The target is a DUF3805 domain-containing protein from Mesorhizobium.

Target sequence: MIVQFHGITFDAPIGWEDVTDDLPGRSPPTLAKASDAGGALQFSIAKYRSGEKPNANFEALRSFMTEFCRNNFIDVERIFTTEFGDVMCVGVSSQTTDQTFSAWYLSDGSDFAFVTYLAQGDEYDLIDEELGEAREIISSISFG

Starting antibody Fv, with heavy (HC) and light (LC) chains each numbered sequentially: VH: QVQLQESGPGLVKPSETLSLTCTVSGFSASSKRVHWVRQAPGKGLEWLGVIRSRGRTRYNTPFTSRLTISVDTSKNQFSLKLSSVTAADTAVYYCARRRIHFLEHWGQGTLVTVSS VL: EIVLTQSPDFQSVTPKEKVTITCRASQSVNLQLHWYQQKPDQSPKLLIKHVERLASGIPSRFSGSGSGTDFTLTINSLEAEDAATYYCQQSYRSPYTFGQGTKLEIK

Predicted complex (target, then binder):
């Protein structure tokens, strides 16, 4: 299903819902499989409006992700780059015994999204299925 | 409207198997799951377990050898079986629908008494 | 297993008073702490989700706060219909666990 969500558009698999209003009031925009959720996707979106056009490239996105990884003790060797049509993507994944985490910086050159998937605990089979669907969402993001 | 309704025998003899069903409406058993919780008379709530996608189950540790949770999607029903029951298994048994991480809708509960 | 300890176990209260119930977790549950209300001979009813978000139809006199290991349920102006047993529940780790309950009675 095609979804418009805080200034971006993506194709969400069945069962993914906007759950932001179920969370504490300062929570970022949040998407989750509402029934039996393992984790959630959280979004930080920046749209170009005026001023100097950002003109983002892979080097900039990788620099942002490298800084994020260092600040969160994630091995920078796990960073990867890819693209989905006109959208550049720099991502990372990390798993510990207590946590499964993925993050993506995306840009079409002007607009940005930083998206995280975070699941706590050890429900790995549920998490693996969810994370596969989350990656489908990421690969379909459009800034319009 | 989401509704859940537990049903079962009411009385079960010791050493036998307790068998319950949870009939659901307002959502499909194939796309959403329910959790089972029980409450012994005058006591607190105890989570029993859940069946998830692809038939995988998660059970509370004391019950792993005795508990079976299943689903029949054609009947929109969840089932619970607890084998080798004792008087300690006397309780009101609930099914509840999880949303995200919380149990949003609960059935009315069904009392099961284990007695000779 | 994460143990949730509620305080107090029982409280007898006068209508219109402010009531505070606490829930302490044996380890962090982040924000995955929920509250349920159970009246005599009824099933539990979701009261507060994710620490502070009221469930649908719950009056604004109920509120929740906390994070990590220490959580509080507050009833700002108690009404007679609030006589019930209250449970906290964590969903951070399997198995889900509940607090032992706090019974409120009306004087």
């Amino acid at each position: 299903m095609i979804v418009q969500f805080h200034g971006i558009t993506f194709d969400a698999p069945i069962g993914w819902e906007d759950v932001t209003d179920d969370l504490p009031g300062r929570s970022p925009p949040t998407l989750a499989k509402a029934s039996d959720a393992g984790g959630a996707l959280q979004f930080s979106i920046a749209k170009y409006r005026s001023g100097e056009k950002p003109n983002a490239n892979f080097e900039a996105l990788r620099s942002f992700m490298t800084e994020f990884c260092r600040n969160n003790f994630i091995d920078v060797e796990r960073i990867f780059t890819t693209e989905f049509g006109d959208v550049m993507c720099v991502g990372v994944s990390s798993q510990t015994t207590d946590q499964t985490f993925s993050a993506w910086y995306l840009s079409d050159g002007s607009d940005f999204a930083f998206v995280t998937y975070l699941a706590q605990g050890d429900e790995y089979d549920l998490i693996d299925e969810e994370l596969g669907e989350a990656r489908e969402i990421i690969s379909s993001i459009s800034f319009g | 409207q989401v509704q859940l309704q537990e049903s079962g025998p009411g009385l079960v003899k010791p050493s036998e198997t307790l068998s319950l069903t949870c009939t659901v409406s307002g959502f499909s058993a194939s796309s959403k799951r329910v959790h089972w919780v029980r409450q012994a008379p005058g006591k607190g709530l105890e989570w029993l377990g859940v069946i998830r996608s692809r038939g995988r189950t998660r059970y509370n540790t004391p019950f792993t050898s005795r508990l079976t949770i299943s689903v029949d999607t054609s009947k929109n029903q969840f089932s619970l079986k607890l084998s080798s029951v004792t008087a300690a298994d006397t309780a009101v048994y609930y099914c509840a629908r999880r949303r995200i991480h919380f149990l949003e809708h609960w059935g009315q509960g069904t009392l099961v008494t284990v007695s000779s | 297993e994460i143990v949730l300890t509620q305080s107090p176990d029982f409280q007898s209260v006068t209508p219109k008073e402010k009531v505070t119930i606490t829930c302490r977790a044996s380890q962090s549950v982040n924000l995955q702490l929920h509250w349920y209300q159970q009246k005599p001979d009824q099933s539990p009813k979701l009261l507060i989700k994710h620490v502070e978000r009221l469930a649908s139809g719950i009056p604004s006199r109920f509120s929740g706060s906390g994070s990590g290991t220490d959580f509080t349920l507050t009833i700002n102006s108690l009404e007679a219909e609030d006589a019930a047993t209250y449970y906290c529940q964590q969903s951070y780790r399997s198995p889900y666990t509940f607090g032992q309950g706090t019974k409120l009675e009306i004087k």

All structures and binding effects described here are predicted by computation, and none is measured.

## Trial 1

Is the HC F102L variant predicted to weaken or strengthen the binder's association with the target?

Prediction: Weakens it greatly. In the starting design, HC Phe102 in CDR-H3 rests against target Asp22. With leucine, the binder has no reliable placement, which suggests that a smaller, branched side chain cannot replace the flat ring. The start remains the current lead.

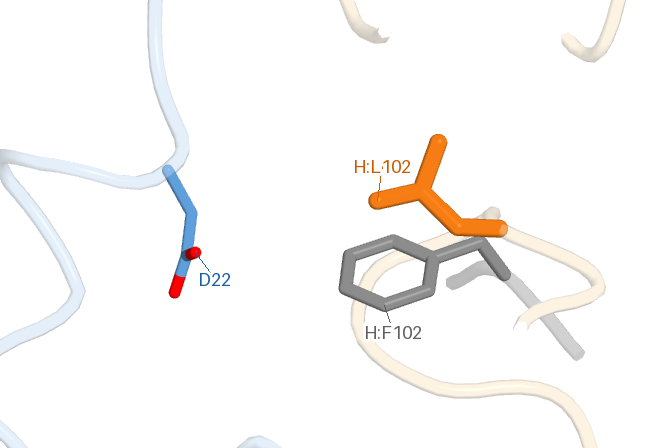
HC F102L beside target Asp22, with the old side chain gray, the new one orange and the target blue. Each close-up shows one of several predicted models, with close polar atoms joined by dashes; the discussion ignores those that don't recur across predictions.

## Trial 2

Gain, loss or no change in predicted binding from HC H101N?

Prediction: Essentially no change. HC His101 in CDR-H3 lies against target Ala37 and hydrogen-bonds to its backbone. Asparagine makes no lasting contact, but the HC Ser31 backbone gains a hydrogen bond to target Ser35, which may compensate. The change is not kept.

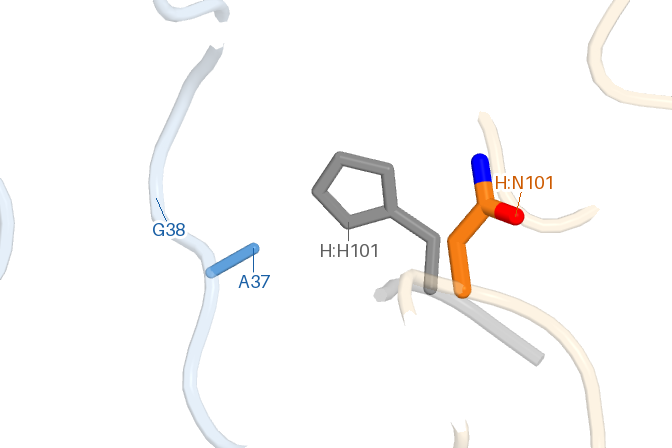
HC H101N with target Ala37 and Gly38.

## Trial 3

Would HC R99F be expected to mature affinity?

Prediction: No, it erodes affinity severely. HC Arg99 in CDR-H3 forms salt bridges with target Glu17 and Asp22 and touches target Ala34. Phenylalanine has no charge to pair with these acids, a likely reason that no convincing complex emerges. Arginine stays.

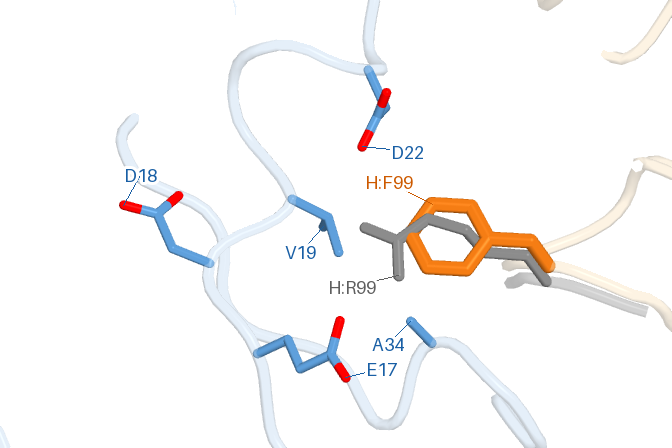
HC R99F with target Glu17, Asp22 and Ala34.

## Trial 4

Does LC R53Q weaken or strengthen the modelled association?

Prediction: Weakens it sharply. LC Arg53 in CDR-L2 lies along target residues Asp21 to Pro24, hydrogen-bonding to the backbone of Asp21 and Leu23 where a helix ends. The glutamine variant cannot be placed with confidence, perhaps because a shorter, neutral side chain suits this acidic stretch poorly. The current lead stands.

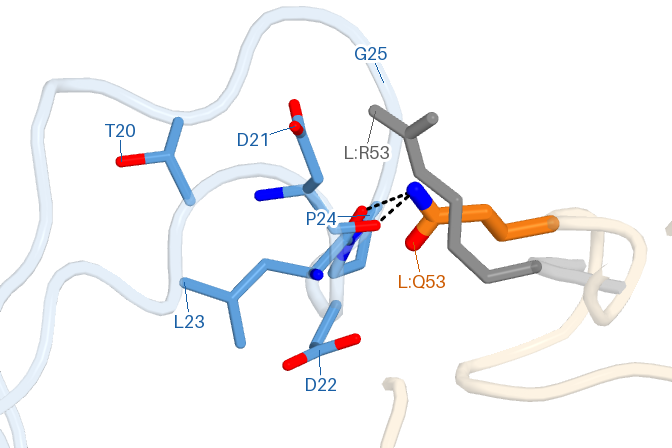
LC R53Q alongside target Asp21, Asp22, Leu23 and Pro24.

## Trial 5

Is a gain, a loss or no change expected from HC F102I?

Prediction: A large loss. Isoleucine replaces the ring that meets target Asp22 and, like leucine, leaves the binding geometry uncertain. Both replacements are hydrophobic, so the position seems to need aromatic shape or size as well. Phenylalanine is retained.

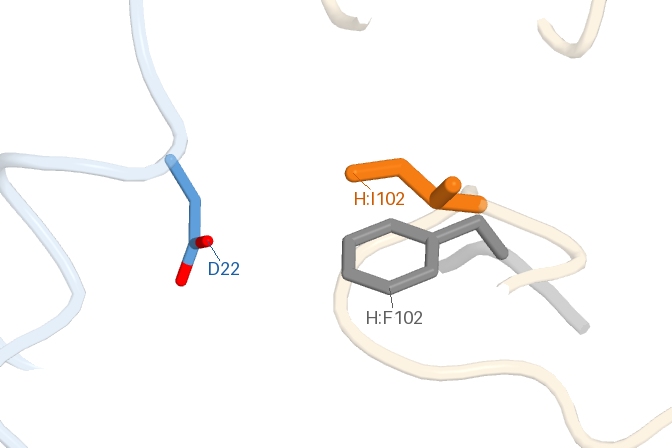
HC F102I next to target Asp22.

## Trial 6

Would HC K32D count as affinity-maturing in the predictions?

Prediction: No, affinity stays about flat. HC Lys32 in CDR-H1 leans on target Ser35. Aspartate keeps that contact and adds a hydrogen bond to the serine, while LC Leu31 loses touch with target Pro24. The effects may cancel, and the change is not adopted.

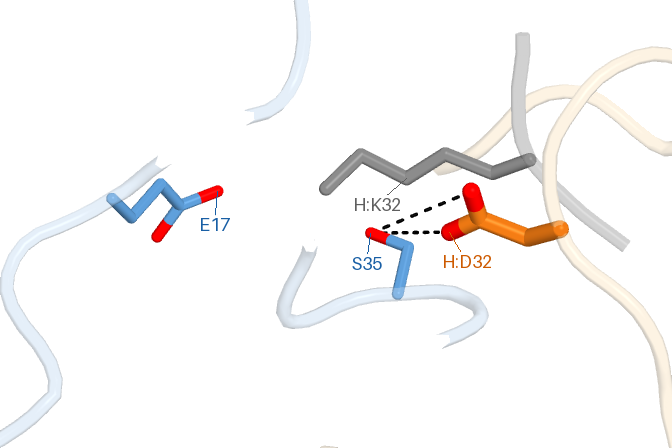
HC K32D with target Glu17 and Ser35.

## Trial 7

Is the LC E52L variant expected to hold the target more weakly or more strongly?

Prediction: Far more weakly. LC Glu52 in CDR-L2 sits against target Pro24 and hydrogen-bonds to the backbone of target Gly25. A leucine side chain could offer packing but no hydrogen bond, which may explain why the variant has no dependable bound arrangement. Glutamate stays.

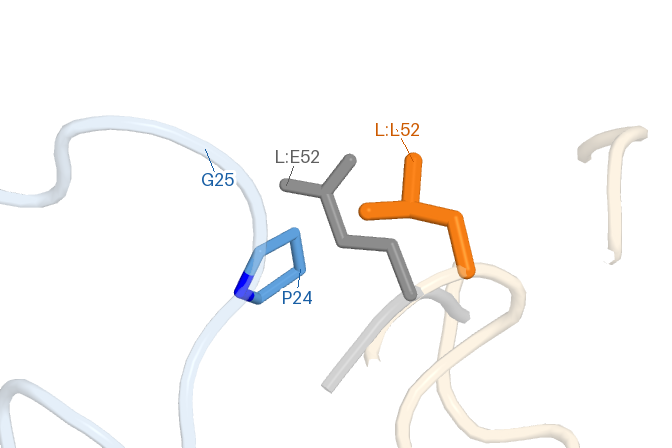
LC E52L beside target Pro24 and Gly25.

## Trial 8

Gain, loss or no change in computed binding from HC R99T?

Prediction: A large loss. Threonine is polar, but it is neutral and probably too short to reach target Glu17 and Asp22, the arginine's salt-bridge partners. No trustworthy complex results, and the current lead is unchanged.

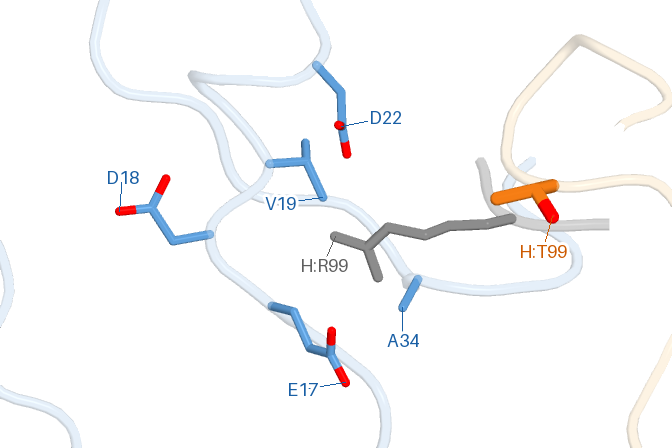
HC R99T with target Glu17, Asp22 and Ala34.

## Trial 9

Is HC K32N predicted to be an affinity-maturing change?

Prediction: Yes, it matures affinity substantially. Asparagine only grazes target Ser35, where lysine rests against it, but other binder residues engage. The backbones of HC Ser31 and HC Arg33 gain hydrogen bonds to target Ser35, and HC Ser53 gains one to target Asp36.

A small, neutral residue may let the heavy chain settle against this target loop. Aspartate is similar in size yet brings no gain, possibly because its charge is unwelcome on an acidic surface. The HC K32N variant becomes the current lead.

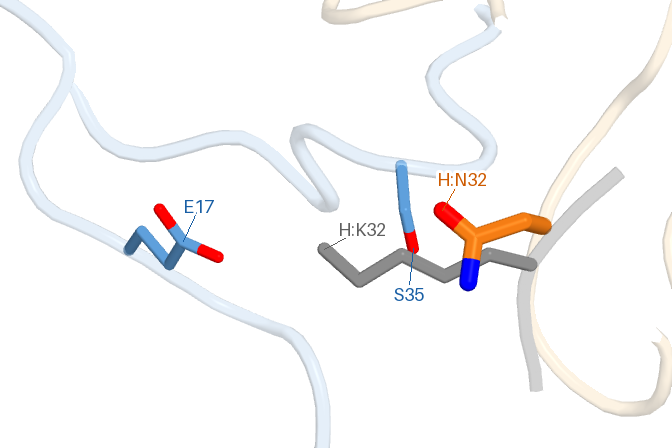
HC K32N with target Glu17 and Ser35.

## Trial 10

Does HC R33L weaken or strengthen the predicted association?

Prediction: Weakens it. In the current lead, HC Arg33 in CDR-H1 forms salt bridges with target Asp36 and Glu123. Leucine gives these up, though it keeps the backbone hydrogen bond with target Ser35 and lies against target Ser35 and Asp36. A nonpolar group may be a poor neighbor for that aspartate.

Also lost are salt bridges from HC Arg58 to target Asp125 and from HC Arg98 to target Glu123, plus the contact of LC Tyr92 with target Gly121. The change is dropped.

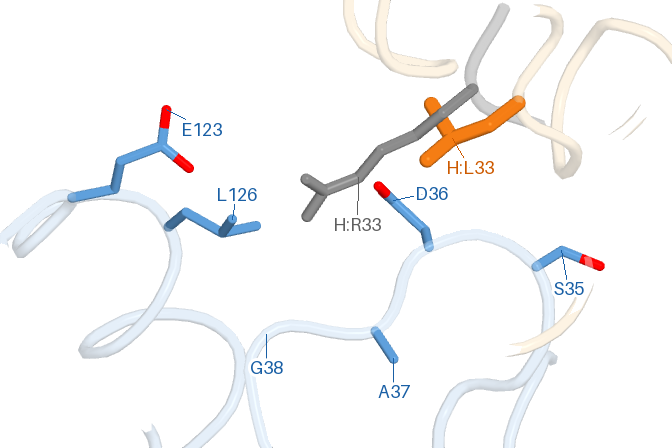
HC R33L with target Ser35, Asp36 and Glu123.

## Trial 11

Gain, loss or no change in modelled binding from HC R99S?

Prediction: A large loss. Serine cannot reproduce the salt bridges to target Glu17 and Asp22, and the binder's position becomes uncertain. Bulky and small neutral replacements fare alike here, pointing to a need for arginine's charge and reach. The current lead holds.

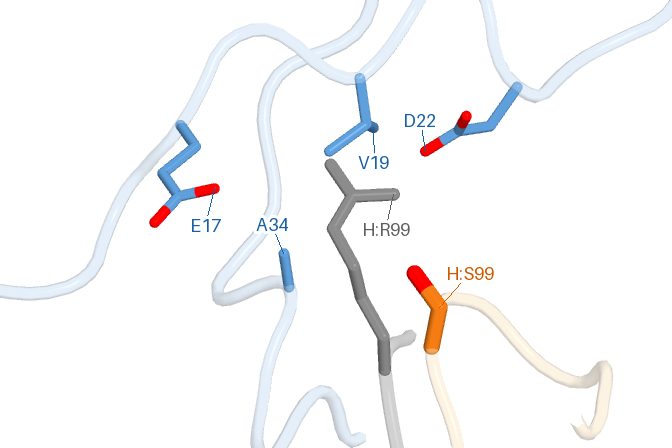
HC R99S with target Glu17, Val19, Asp22 and Ala34.

## Trial 12

Would LC S94F be expected to mature affinity?

Prediction: No, affinity stays roughly level. The backbone of LC Ser94 in CDR-L3 hydrogen-bonds to target Asp122, whereas phenylalanine rests on target Glu123. The HC Arg58, HC Arg98 and LC Tyr92 contacts lost in trial 10 disappear here too. The new packing may offset these losses, but the change is not kept.

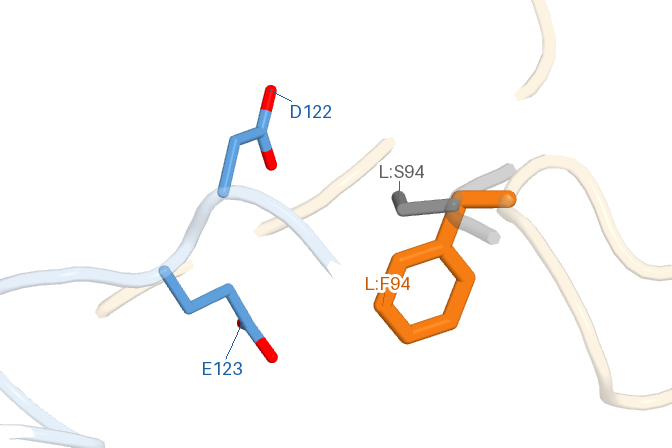
LC S94F beside target Asp122 and Glu123.

## Trial 13

Is HC R33N predicted to weaken or strengthen association with the target?

Prediction: Strengthens it. Asparagine gives up the arginine's salt bridges but hydrogen-bonds to target Asp36 and the backbone of target Ser35. Meanwhile, HC Arg52 gains a salt bridge with target Glu123 and a hydrogen bond to the target Asp36 backbone.

The same HC Arg58, HC Arg98 and LC Tyr92 contacts vanish as with leucine, so they cannot explain the opposite outcomes. More likely, asparagine both offers Asp36 a polar partner and leaves room for HC Arg52. The current lead is now HC K32N/R33N.

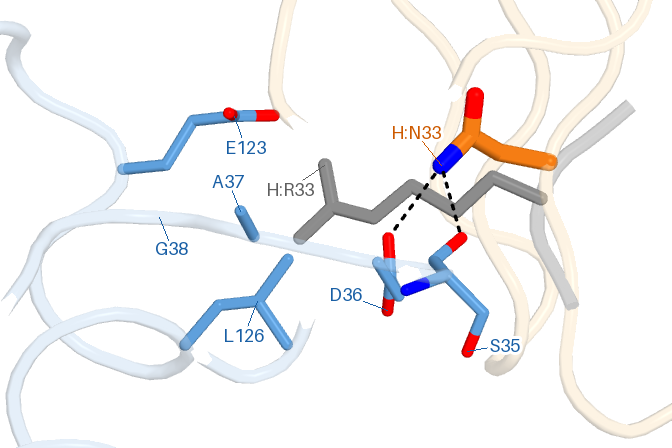
HC R33N with target Ser35, Asp36 and Glu123.

## Trial 14

Is a gain, a loss or no change expected from LC R53F?

Prediction: A large loss. Phenylalanine has bulk, but its ring cannot donate the arginine's hydrogen bonds to the backbone of target Asp21 and Leu23. As with glutamine, no well-defined complex emerges, suggesting that length, charge and hydrogen bonding matter together. Arginine is retained.

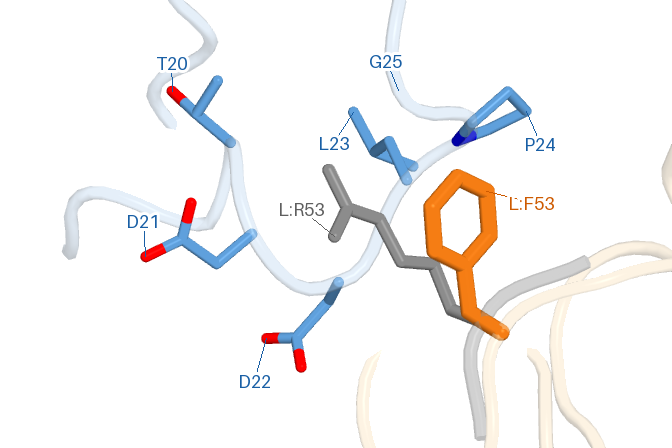
LC R53F alongside target Asp21, Asp22, Leu23 and Pro24.

## Trial 15

Would HC R52Y count as affinity-maturing in the predictions?

Prediction: No, it erodes affinity severely. HC Arg52 in CDR-H2 forms salt bridges with target Asp36 and Glu123. Tyrosine still touches target Leu126 and hydrogen-bonds to Glu123, but the charge pairing is gone, probably the main cost.

HC Asn33 and HC Arg98 also lose hydrogen bonds to target Asp36 and Ala37, respectively, and LC Arg53 replaces LC Leu31 against target Pro24. The current lead stands.

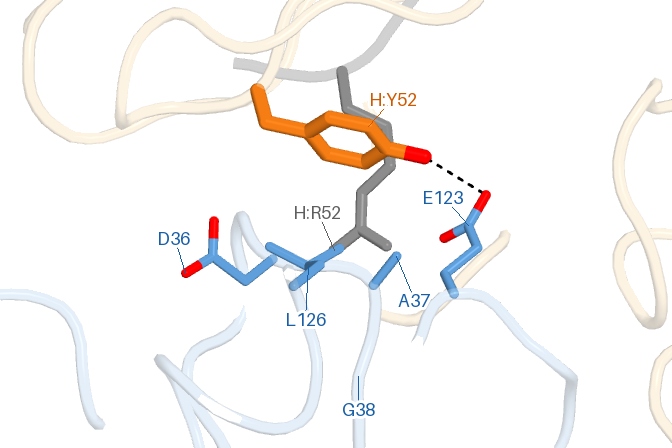
HC R52Y with target Asp36, Glu123 and Leu126.

## Trial 16

Does HC I100F weaken or strengthen the computed association?

Prediction: Strengthens it. HC Ile100 in CDR-H3 touches target Val19, Asp22 and Ala34. Phenylalanine keeps the backbone hydrogen bond with Ala34 while nestling against target Val19, Leu23 and Ala32, and the larger ring appears to fill this nonpolar patch better.

Nearby, HC Phe102 regains contact with target Asp22, and HC His101 stops packing against target Ala37. The change joins the current lead.

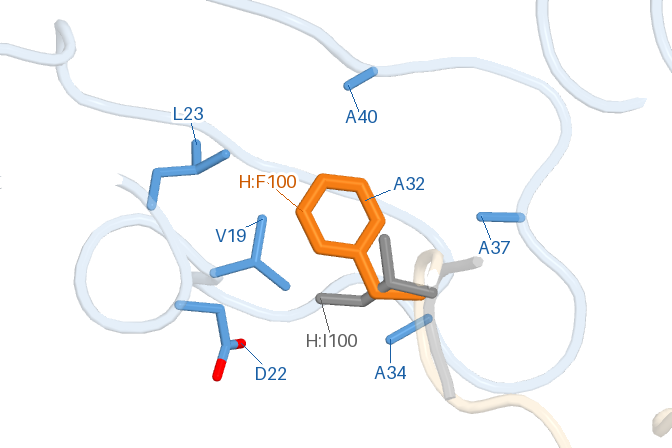
HC I100F among target Val19, Leu23, Ala32 and Ala34.

## Trial 17

Gain, loss or no change in predicted binding from HC S53G?

Prediction: No appreciable change. HC Ser53 in CDR-H2 hydrogen-bonds to target Asp36 through both backbone and side chain. Glycine preserves the backbone bond, so the hydroxyl seems dispensable. The change is not carried forward.

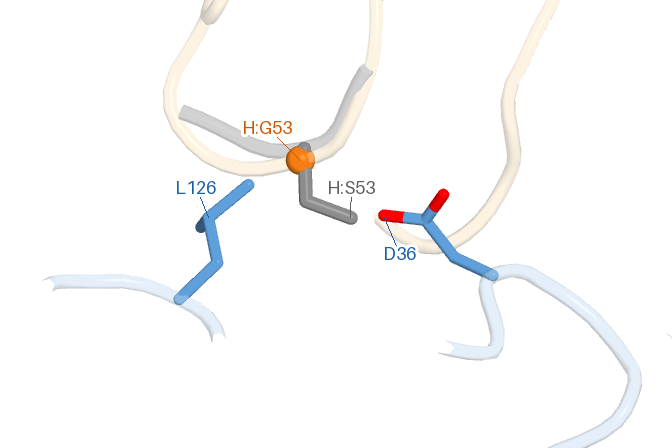
HC S53G with target Asp36 and Leu126.

## What the predictions favor

The best design overall is HC K32N/R33N/I100F, which is predicted to bind far better than the start and has a confidently modelled interface.

Final sequence: VH: QVQLQESGPGLVKPSETLSLTCTVSGFSASSNNVHWVRQAPGKGLEWLGVIRSRGRTRYNTPFTSRLTISVDTSKNQFSLKLSSVTAADTAVYYCARRRFHFLEHWGQGTLVTVSS VL: EIVLTQSPDFQSVTPKEKVTITCRASQSVNLQLHWYQQKPDQSPKLLIKHVERLASGIPSRFSGSGSGTDFTLTINSLEAEDAATYYCQQSYRSPYTFGQGTKLEIK

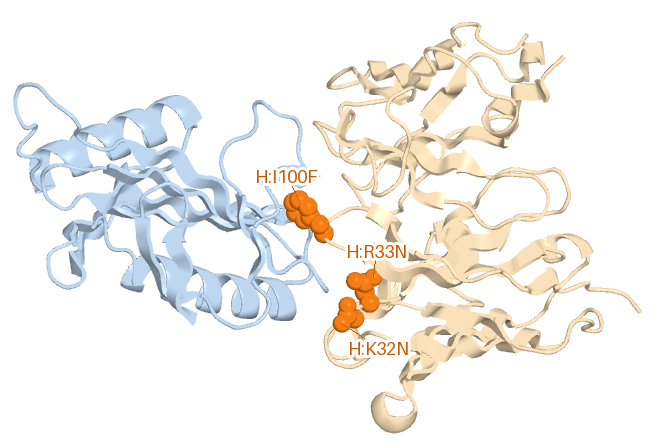
The final complex, with the target pale blue, the binder pale orange and the HC K32N/R33N/I100F side chains as orange spheres.

The predictions favor long, positive side chains at particular sites on this acidic target. HC Arg99 pairs with target Glu17 and Asp22, and HC Arg52 with target Asp36 and Glu123. LC Arg53, together with LC Glu52, hydrogen-bonds to the target backbone between Asp21 and Gly25.

Beside target Ser35 and Asp36, however, small, neutral asparagines at HC 32 and 33 are preferred to lysine and arginine. Aromatic rings are favored at HC 100, against target Val19, Leu23 and Ala32, and at HC 102, against target Asp22. HC 53, HC 101 and LC 94 each tolerate the one replacement tried.

The changes to avoid, by these predictions, are neutral replacements for arginine at HC 52, HC 99 or LC 53, leucine at the polar sites HC 33 and LC 52, and aliphatic substitutes for the ring at HC 102.